Reviewing an antibody interface with a bacterial nucleotidyltransferase

A glutamate projects from a helix of the target, a bacterial nucleotidyltransferase, offering its charged tip amid valines and leucines. The starting binder, an antibody Fv, meets it with CDR-H2, while the light chain covers nearby loops.

Target sequence: MAGDQPSPLDTASAQVLRELAVRYGVRDIRVFGSRSRGDARPDSDLDLLVRVDYERGVGRRLVRFCLEASRLLGLRVDVVTERSLDPTLHARILREARALP

Starting binder: VH: DVQLQESGPSLVKPSQTLSLTCSVTGDSLSNFPWSWIRKFPGNRLEYMGYVLLLGTTYYNPSLKSRISITRDTSKNQYYLDLNSVTTEDTATYYCANLKLTYWGQGTLVTVSA VL: DIVLTQSPATLSVTPGNSVSLSCRASQSVSSYLHWYQQKSHESPRLLIKFASTRESGIPSRFSGSGSGTDFTLSINSVETEDFGMYFCQQLLQTPATFGGGTKLEIK

Folding the sequences together gives this model.
């Protein structure tokens, strides 16, 4: 009964996200939510937990990253940081987060 | 609106390199990942590979080191080079974006002595 | 490589009738299964993405269903412009692969 959870994302999309991360200063991308739990619908959002350096302009770079990821993947992409997580869900989201394939 | 147009030779001799160009209009090459696909006689399609926004490439292992995908953003073009061709490489070649929502019209390349 | 098997190879239909085309994957592709139409002398056109999501501009008579390994493209009330080749495609894993196609032809 080894883990057979579906991949949260296709390989090509993961590579695109890694390149966008370089462009916009985003690191350590992980997937959480329904896609990480294996109960995603075909139209489910892609929920990403990321790390950033909190410098001037980081907010704009995150918005650009999110918009470009959504455009290129053809999915609604939501991006959060550890600092922005809802405290009531913090531990669960961190536990369920999975690395890009 | 994004448009793709393949160009290159329609006849290539065995053992030579097949070289094709995809010209992109309507958007910048750097705004999309790009791919090459081919359709063999008998309607079998093969995804050959792609190049991503910063130049990372992926090539189908069936093509091994024979394939190279490169681009020239100043000309808004990207390229396919397929080395050491045989008659089995005869196909219609398509350029497309990664998601295959934009396709060129296709160009038939015949490999024959 | 993930093998996609389409059936039938050829499907003859009278316009106005409905049809279903099958695509089976050799292993789960989750919902990363897409359907393309290719008419004679044209480039492929995306119809359905992610198993069931119709691409913008595609008529509502086209619908897709399935997940995992078994997928169906349905065409309700086939029109004469629908005749041609239909391919399924997966891009969950590289290399992306295509099915062998189903030819939809007039009966």
């Amino acid at each position: 009964m080894a883990g057979d959870q579906p991949s949260p994302l296709d390989t090509a999309s993961a590579q695109v996200l890694r390149e966008l991360a370089v462009r916009y200063g985003v690191r350590d991308i992980r997937v959480f939510g329904s896609r990480s739990r294996g109960d995603a619908r075909p139209d489910s959002d892609l929920d990403l937990l990321v790390r950033v350096d909190y410098e001037r302009g980081v907010g704009r770079r995150l918005v650009r990253f999110c918009l470009e990821a959504s455009r290129l993947l053809g999915l609604r992409v939501d991006v959060v940081t550890e600092r922005s997580l809802d405290p009531t869900l913090h531990a669960r989201i961190l536990r369920e987060a999975r690395a890009l394939p | 609106d994004v448009q793709l147009q393949e160009s290159g030779p329609s006849l290539v001799k065995p053992s030579q390199t097949l070289s094709l160009t995809c010209s992109v209009t309507g958007d910048s090459l750097s705004n999309f990942p790009w791919s090459w696909i081919r359709k063999f006689p008998g309607n079998r399609l093969e995804y050959m590979g792609y190049v991503l926004l910063l130049g990372t490439t992926y090539y189908n292992p069936s093509l091994k080191s024979r394939i190279s995908i490169t681009r020239d953003t100043s000309k808004n073009q990207y390229y396919l080079d397929l080395n050491s061709v045989t008659t089995e490489d005869t196909a219609t070649y398509y350029c497309a974006n990664l998601k295959l929502t934009y396709w060129g019209q296709g160009t038939l390349v015949t490999v024959s002595a | 490589d993930i093998v996609l098997t389409q059936s039938p190879a050829t499907l003859s239909v009278t316009p106005g009738n409905s049809v279903s085309l099958s695509c089976r994957a050799s292993q789960s592709v989750s919902s990363y299964l897409h359907w393309y139409q290719q008419k004679s002398h044209e480039s492929p056109r995306l119809l359905i993405k992610f198993a069931s999501t119709r691409e913008s501009g595609i008529p509502s008579r086209f619908s897709g269903s399935g997940s995992g390994t078994d997928f169906t493209l349905s065409i309700n009330s086939v029109e004469t412009e629908d005749f041609g080749m239909y391919f399924c495609q997966q891009l969950l894993q590289t290399p992306a692969t295509f099915g062998g196609g189903t030819k939809l032809e007039i009966k």

All structures here, and all gains, losses and ties, come from computation rather than measurement. Binder residues carry H: for the heavy chain or L: for the light, and target residues have no prefix. Numbering runs sequentially along each chain, not by an antibody scheme. Each candidate is built from, and compared with, the best design so far, called the parent.

1. The candidate with H:F32Y and L:S31N is a predicted improvement on the parent. In CDR-H1, tyrosine grazes R71 and L72 just as phenylalanine does. In CDR-L1, asparagine trades serine's packing on P42 for a light touch on R41 and P42. Both add polar groups near arginines, but these faint contacts do not explain the gain. Both replacements are carried forward.

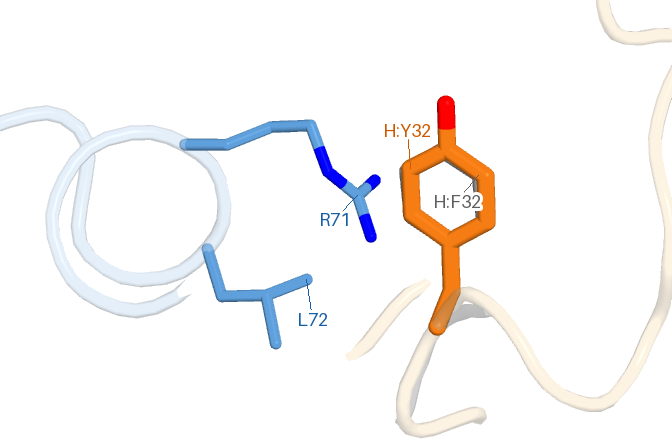
H:F32Y beside R71 and L72, with the old side chain gray, the new one orange and target residues blue. In every panel, a dashed line is a polar contact in that particular model; the text follows the consensus of the predictions, so the two can differ.

2. The binder with H:L53Y is predicted to be much weaker than the parent. This CDR-H2 leucine lies against L20, R23 and L72. Tyrosine keeps the backbone hydrogen bond to the glutamate, E19, and both leucine contacts, but loses R23, while H:Y50 lets go of A12 and Q15. The larger, rigid ring probably shifts the loop, and new contacts by its neighbors do not compensate.

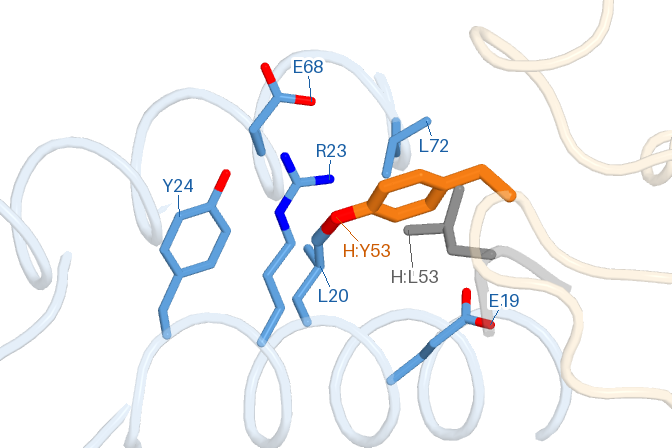
H:L53Y with E19, L20, R23 and L72.

3. Together, L:N31Q, L:Y32L, L:F50I and L:T53V are classed as lowering predicted affinity. Leucine at L:32 still packs on D10, but exchanges L9 for P8 and cannot make tyrosine's hydrogen bond to the P8 backbone. In CDR-L2, L:50 moves from L75 to P42, which L:Q31 also packs against, and L:V53 has no lasting contact. Removing two aromatic rings may be the cost, though neither change is isolated.

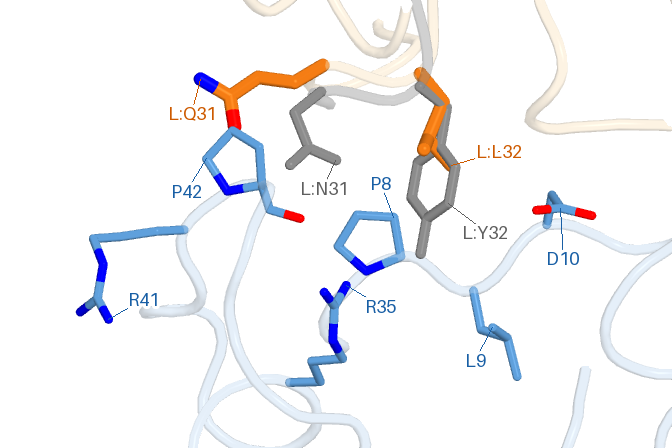
L:Y32L and L:N31Q with P8, L9, D10 and P42.

4. For predicted binding, the combination of H:S30W, H:L53N, L:L92Q and L:T94Q is severely detrimental. No reliable complex emerges, so there are no new contacts to read. In the parent, H:L53 covers L20 and L72, and L:L92 in CDR-L3 rests on D10, while the other two positions only brush the target. Making both leucines polar plausibly weakens two separate patches.

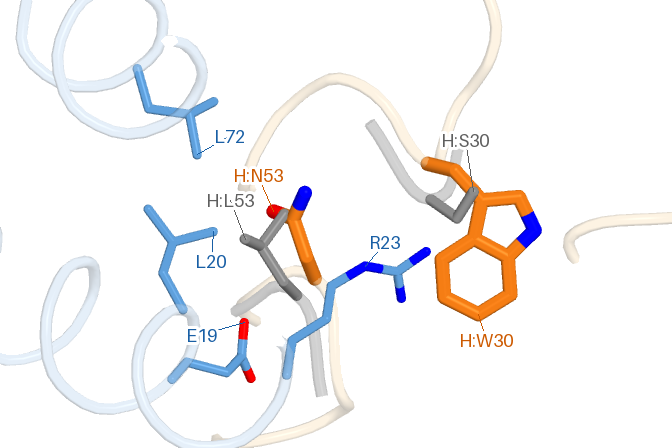
H:L53N and H:S30W with E19, L20, R23 and L72.

5. In simulations, the H:N31P variant binds about as favorably as the parent. The CDR-H1 backbone hydrogen bond to R71 survives, as it can when the carbonyl is the partner. New packing on L72, V16 and R23 appears to offset lost contacts with Q15 and L20. The parent stays.

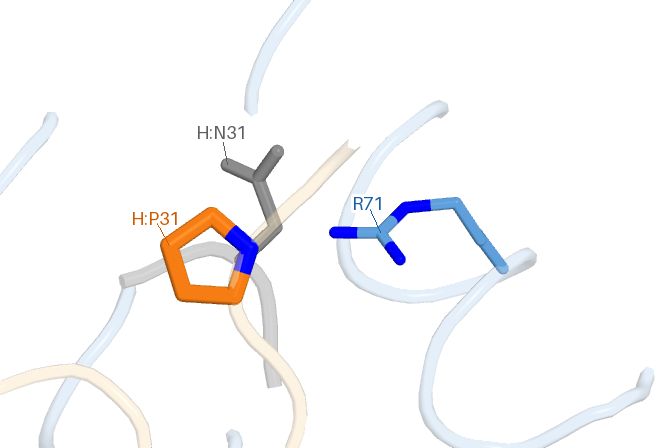
H:N31P beside R71.

6. L:L91M is a predicted advance on the parent and is carried forward. The CDR-L3 leucine packs on A12, whereas methionine only skims D10 and A12, and L:T94 now packs on T11. A flexible, unbranched side chain may let the loop settle better, although the contacts alone do not establish that.

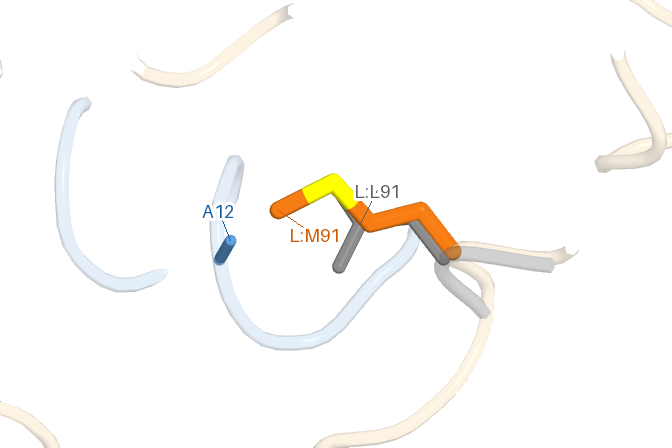
L:L91M beside A12.

7. The binder with H:L53M and H:T56N is predicted to be comparable to the parent, which is retained. Methionine preserves the L20 and L72 packing and the backbone bond to E19, and also reaches V16. Asparagine still hydrogen bonds to E19, but the backbone bond from H:56 disappears. Either both replacements are tolerated or their effects cancel.

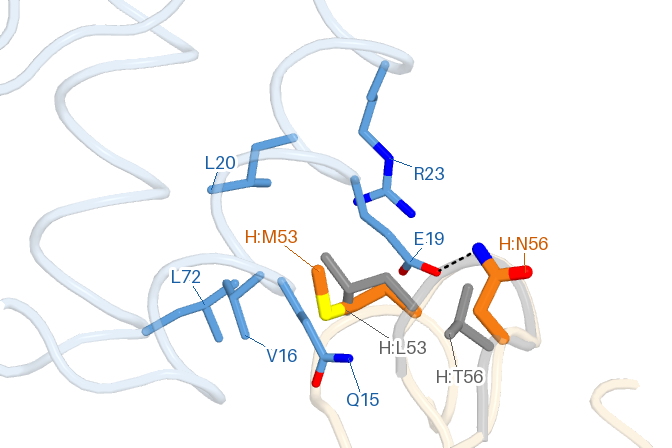
H:L53M and H:T56N with V16, E19, L20 and L72.

8. H:K99R is classed as neutral for predicted affinity and is not adopted here. In CDR-H3, lysine forms a salt bridge with D10 and a hydrogen bond to S13. Arginine instead packs on L73 and G74 and hydrogen bonds to the L73 backbone. The two arrangements seem to be worth about the same.

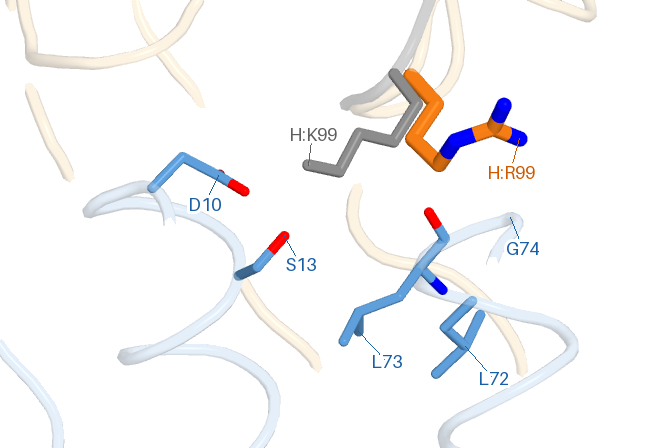
H:K99R with D10, S13, L73 and G74.

9. Where modelled binding is concerned, H:Y32T with H:L52V is highly detrimental. Threonine packs on L72, but the neighboring H:N31 loses its backbone bond to R71. Valine in CDR-H2 keeps E19 and no longer reaches Q15, which H:Y50 also releases. Two shorter, beta-branched side chains may leave this face underfilled.

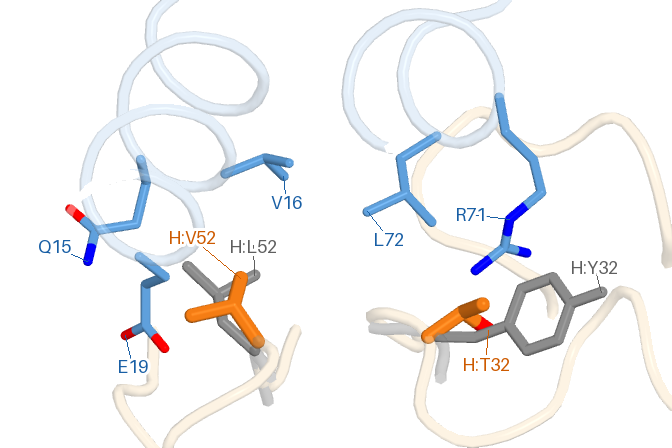
H:L52V and H:Y32T with Q15, E19, R71 and L72.

10. In simulations, the variant with H:Y50V, L:F50M, L:S52T and L:T53Y binds far less favorably than the parent. Valine gives up tyrosine's packing on A12 and Q15 and its hydrogen bond to Q15. L:M50 leaves L75 for P42, L:Y53 packs on R41 and P42, and L:T52 makes no steady contact. CDR-L3 also loses packing on D10 and T11, suggesting that contacts around P42 are a poor exchange for those along the helix.

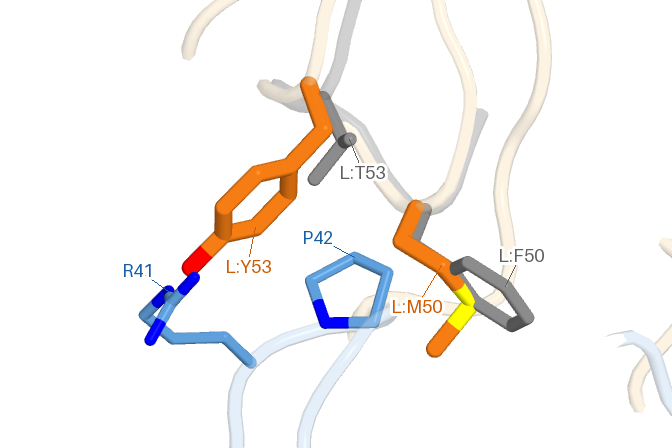
L:F50M and L:T53Y with R41 and P42, the old binder laid onto the new pose.

11. The candidate with H:N31Y, H:L52V, H:L53I and L:Y32R is a large predicted regression. The binder cannot be placed with confidence. These positions meet R71, the helix from Q15 to L20, and L9 and D10 in the parent. H:L52V again appears in a heavy loss, but again with other changes, so its share is unknown.

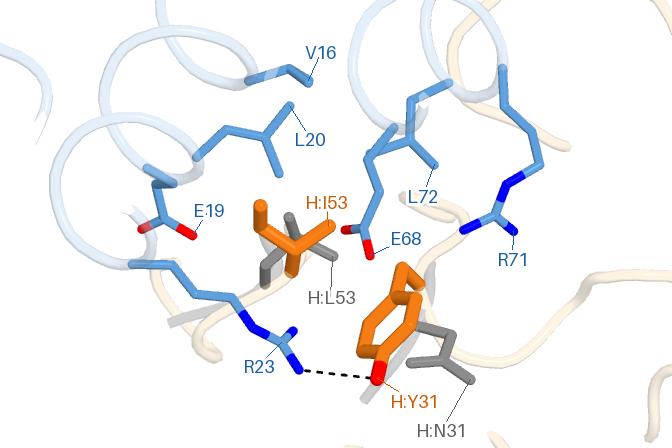
H:L53I and H:N31Y with E19, L20, R71 and L72.

12. The binder with H:Y32F, H:G55N, L:L92A and L:T94F is predicted to be weaker than the parent. H:F32 packs on R71 and L72, and H:N55 stays marginal to E19. Alanine retains a backbone bond to T11 but loses leucine's packing on D10, while L:F94 only grazes T11. Thinner CDR-L3 packing may contribute, as may the lost backbone bond from H:T56 to E19.

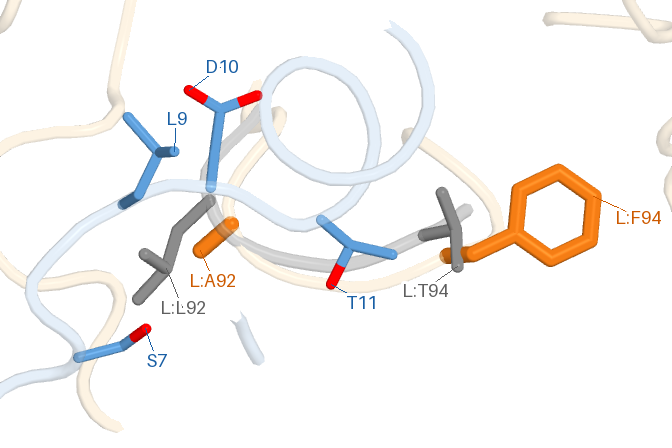
L:L92A and L:T94F with S7, L9, D10 and T11.

13. The pair H:Y32R and H:L98F is classed as sharply reducing predicted affinity. Phenylalanine in CDR-H3 keeps A12 and adds V16, while the new arginine sits close to the likewise positive R71. Repulsion is a reasonable suspect, but crowding by the ring cannot be excluded.

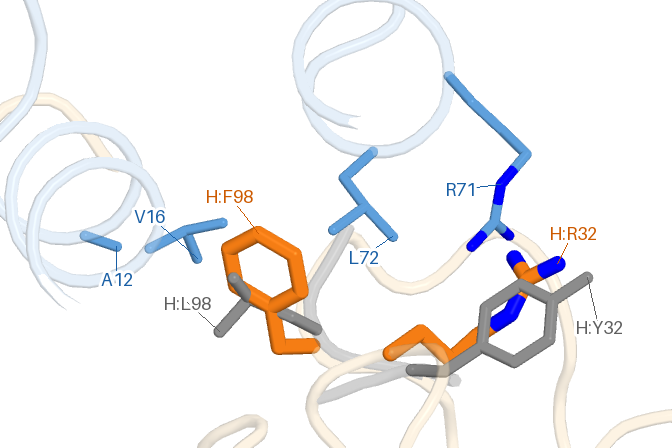
H:L98F and H:Y32R with A12, V16, R71 and L72.

14. In terms of predicted binding, H:L98I, L:Y32W, L:K49E and L:L92G together are very harmful. No trustworthy pose is found. The parent residues pack on A12, L9 and D10, and the framework lysine L:K49 hydrogen bonds to the G74 backbone. Glutamate cannot donate that bond, and glycine has no side chain to lay on D10, so several causes are possible.

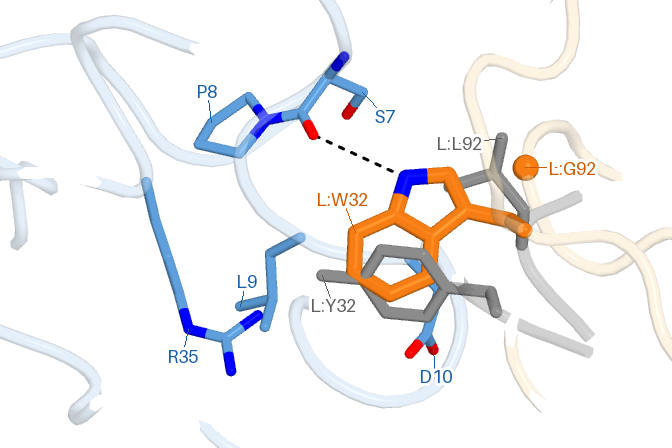
L:Y32W and L:L92G with P8, L9, D10 and R35.

15. In simulations, the variant with H:Y50R and L:Y32N binds much less favorably than the parent. Arginine retains the A12 contact and a hydrogen bond to Q15, but not the packing on Q15. Asparagine loses L9 and scarcely reaches D10. L:M91 gains A12 as L:T94 loses T11. Polar groups seem a poor substitute for the broad surfaces of these two tyrosines.

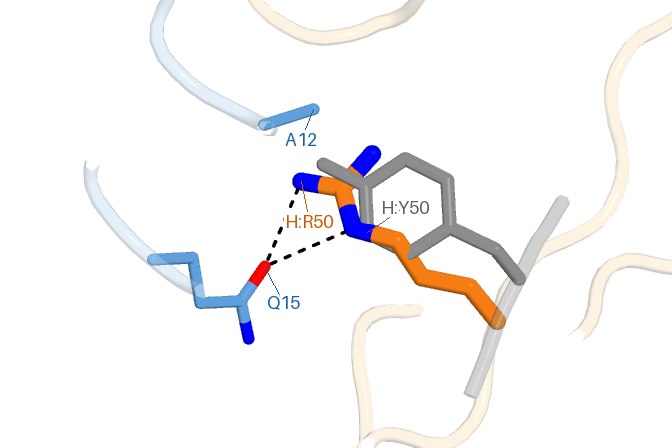
H:Y50R with A12 and Q15.

16. The candidate with H:N31R, H:L52F, H:K99R and L:T94S is a predicted improvement, and all four are carried forward. H:R31 keeps the backbone bond to R71 and forms a salt bridge with E68, which may outweigh its closeness to R71's charge. H:F52 leaves E19 to cover A12, Q15 and V16, apparently taking over from H:Y50, which loses its contacts. H:P33 gains V16, and the H:L53 backbone bonds to R23. H:R99 trades D10 and S13 for L73 and G74, and L:S94 only brushes T11. Since H:K99R alone is neutral, the salt bridge and new ring are likelier sources of the gain, though neither is tested alone.

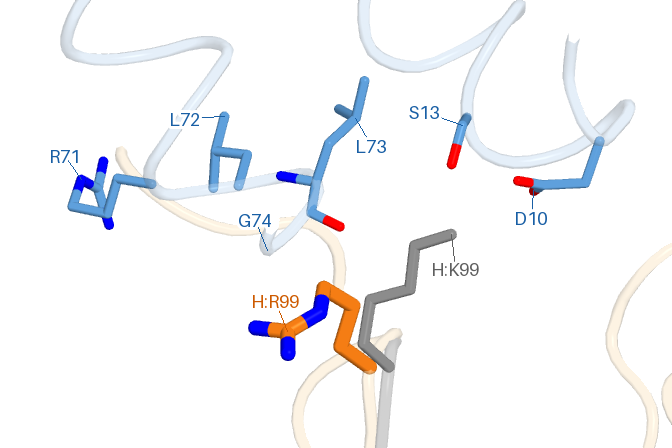
H:K99R with D10, S13, R71, L73 and G74.

17. The binder with H:S30G, H:Y32H, H:L54F and H:R99Y is predicted to be far weaker than the parent. The backbone bonds from H:30 and H:53 to R23 vanish, and histidine only grazes R71. H:F54 keeps E19 but exchanges V22 for R23, while H:Y99 leaves L73 and G74 to bond with S13. The light chain also loses P8 and L75, suggesting a widespread loosening.

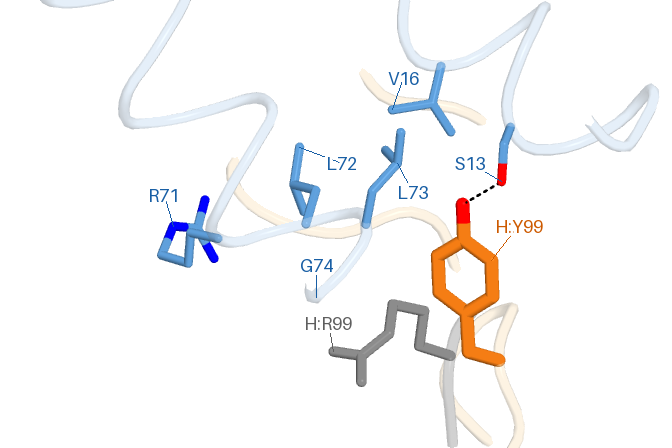
H:R99Y with S13, L73 and G74.

18. H:Y32K is classed as reducing predicted affinity. Tyrosine's packing on R71 gives way to a positive charge near that arginine, and L:Y32 loses its bond to the P8 backbone. This single replacement supports the repulsion suspected in candidate 13, although losing the ring may also matter.

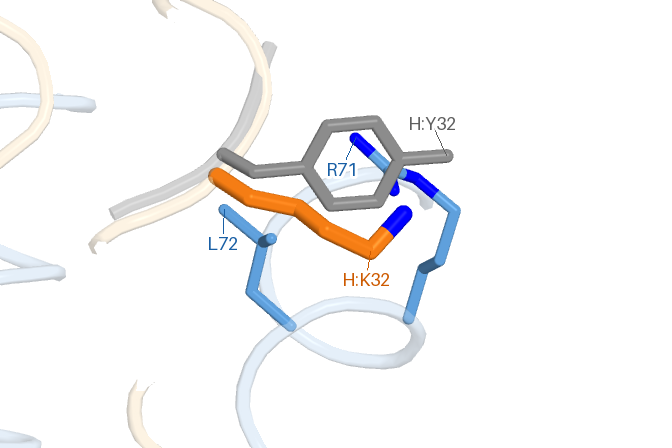
H:Y32K with R71 and L72.

The best design overall is candidate 16, with a confidently modelled interface and predicted binding far better than the start. It carries H:N31R, H:F32Y, H:L52F, H:K99R, L:S31N, L:L91M and L:T94S.

Final binder: VH: DVQLQESGPSLVKPSQTLSLTCSVTGDSLSRYPWSWIRKFPGNRLEYMGYVFLLGTTYYNPSLKSRISITRDTSKNQYYLDLNSVTTEDTATYYCANLRLTYWGQGTLVTVSA VL: DIVLTQSPATLSVTPGNSVSLSCRASQSVSNYLHWYQQKSHESPRLLIKFASTRESGIPSRFSGSGSGTDFTLSINSVETEDFGMYFCQQMLQSPATFGGGTKLEIK

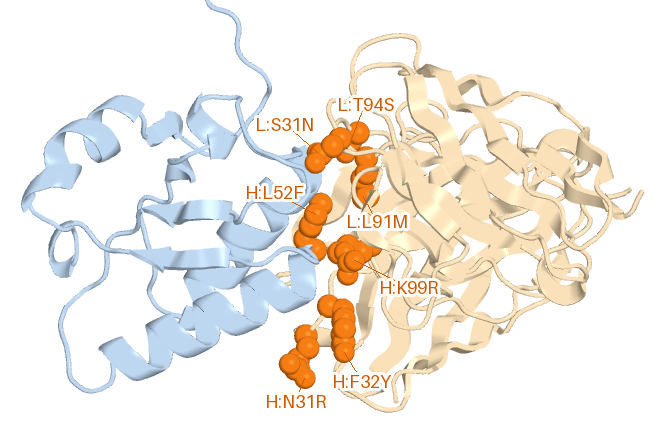
The final complex, with the target pale blue, the binder pale orange and side chains that differ from the start as orange spheres.

The predictions favor a binder that holds E19 with hydrogen bonds from the CDR-H2 backbone and a small polar side chain at H:56, and covers the surrounding helix with hydrophobic residues. That means leucine or perhaps methionine at H:53 against L20 and L72, leucine at H:54 by V22, phenylalanine at H:52 over A12, Q15 and V16, and leucine at H:98 on A12. Near R71, the preferred design places arginine at H:31, where it can reach E68, and an uncharged tyrosine at H:32. H:99 accepts lysine or arginine.

On the light chain, the predictions favor methionine at L:91 and retention of L:Y32 on L9 and D10, L:L92 at D10 and T11, L:K49 by G74 and L:F50 on L75, though support for retaining these comes only from combined replacements. The clearest things to avoid are tyrosine at H:53 and a positive charge at H:32. Shrinking H:52 or removing the rings at H:50 and L:32 also accompanies predicted losses, with less certain blame.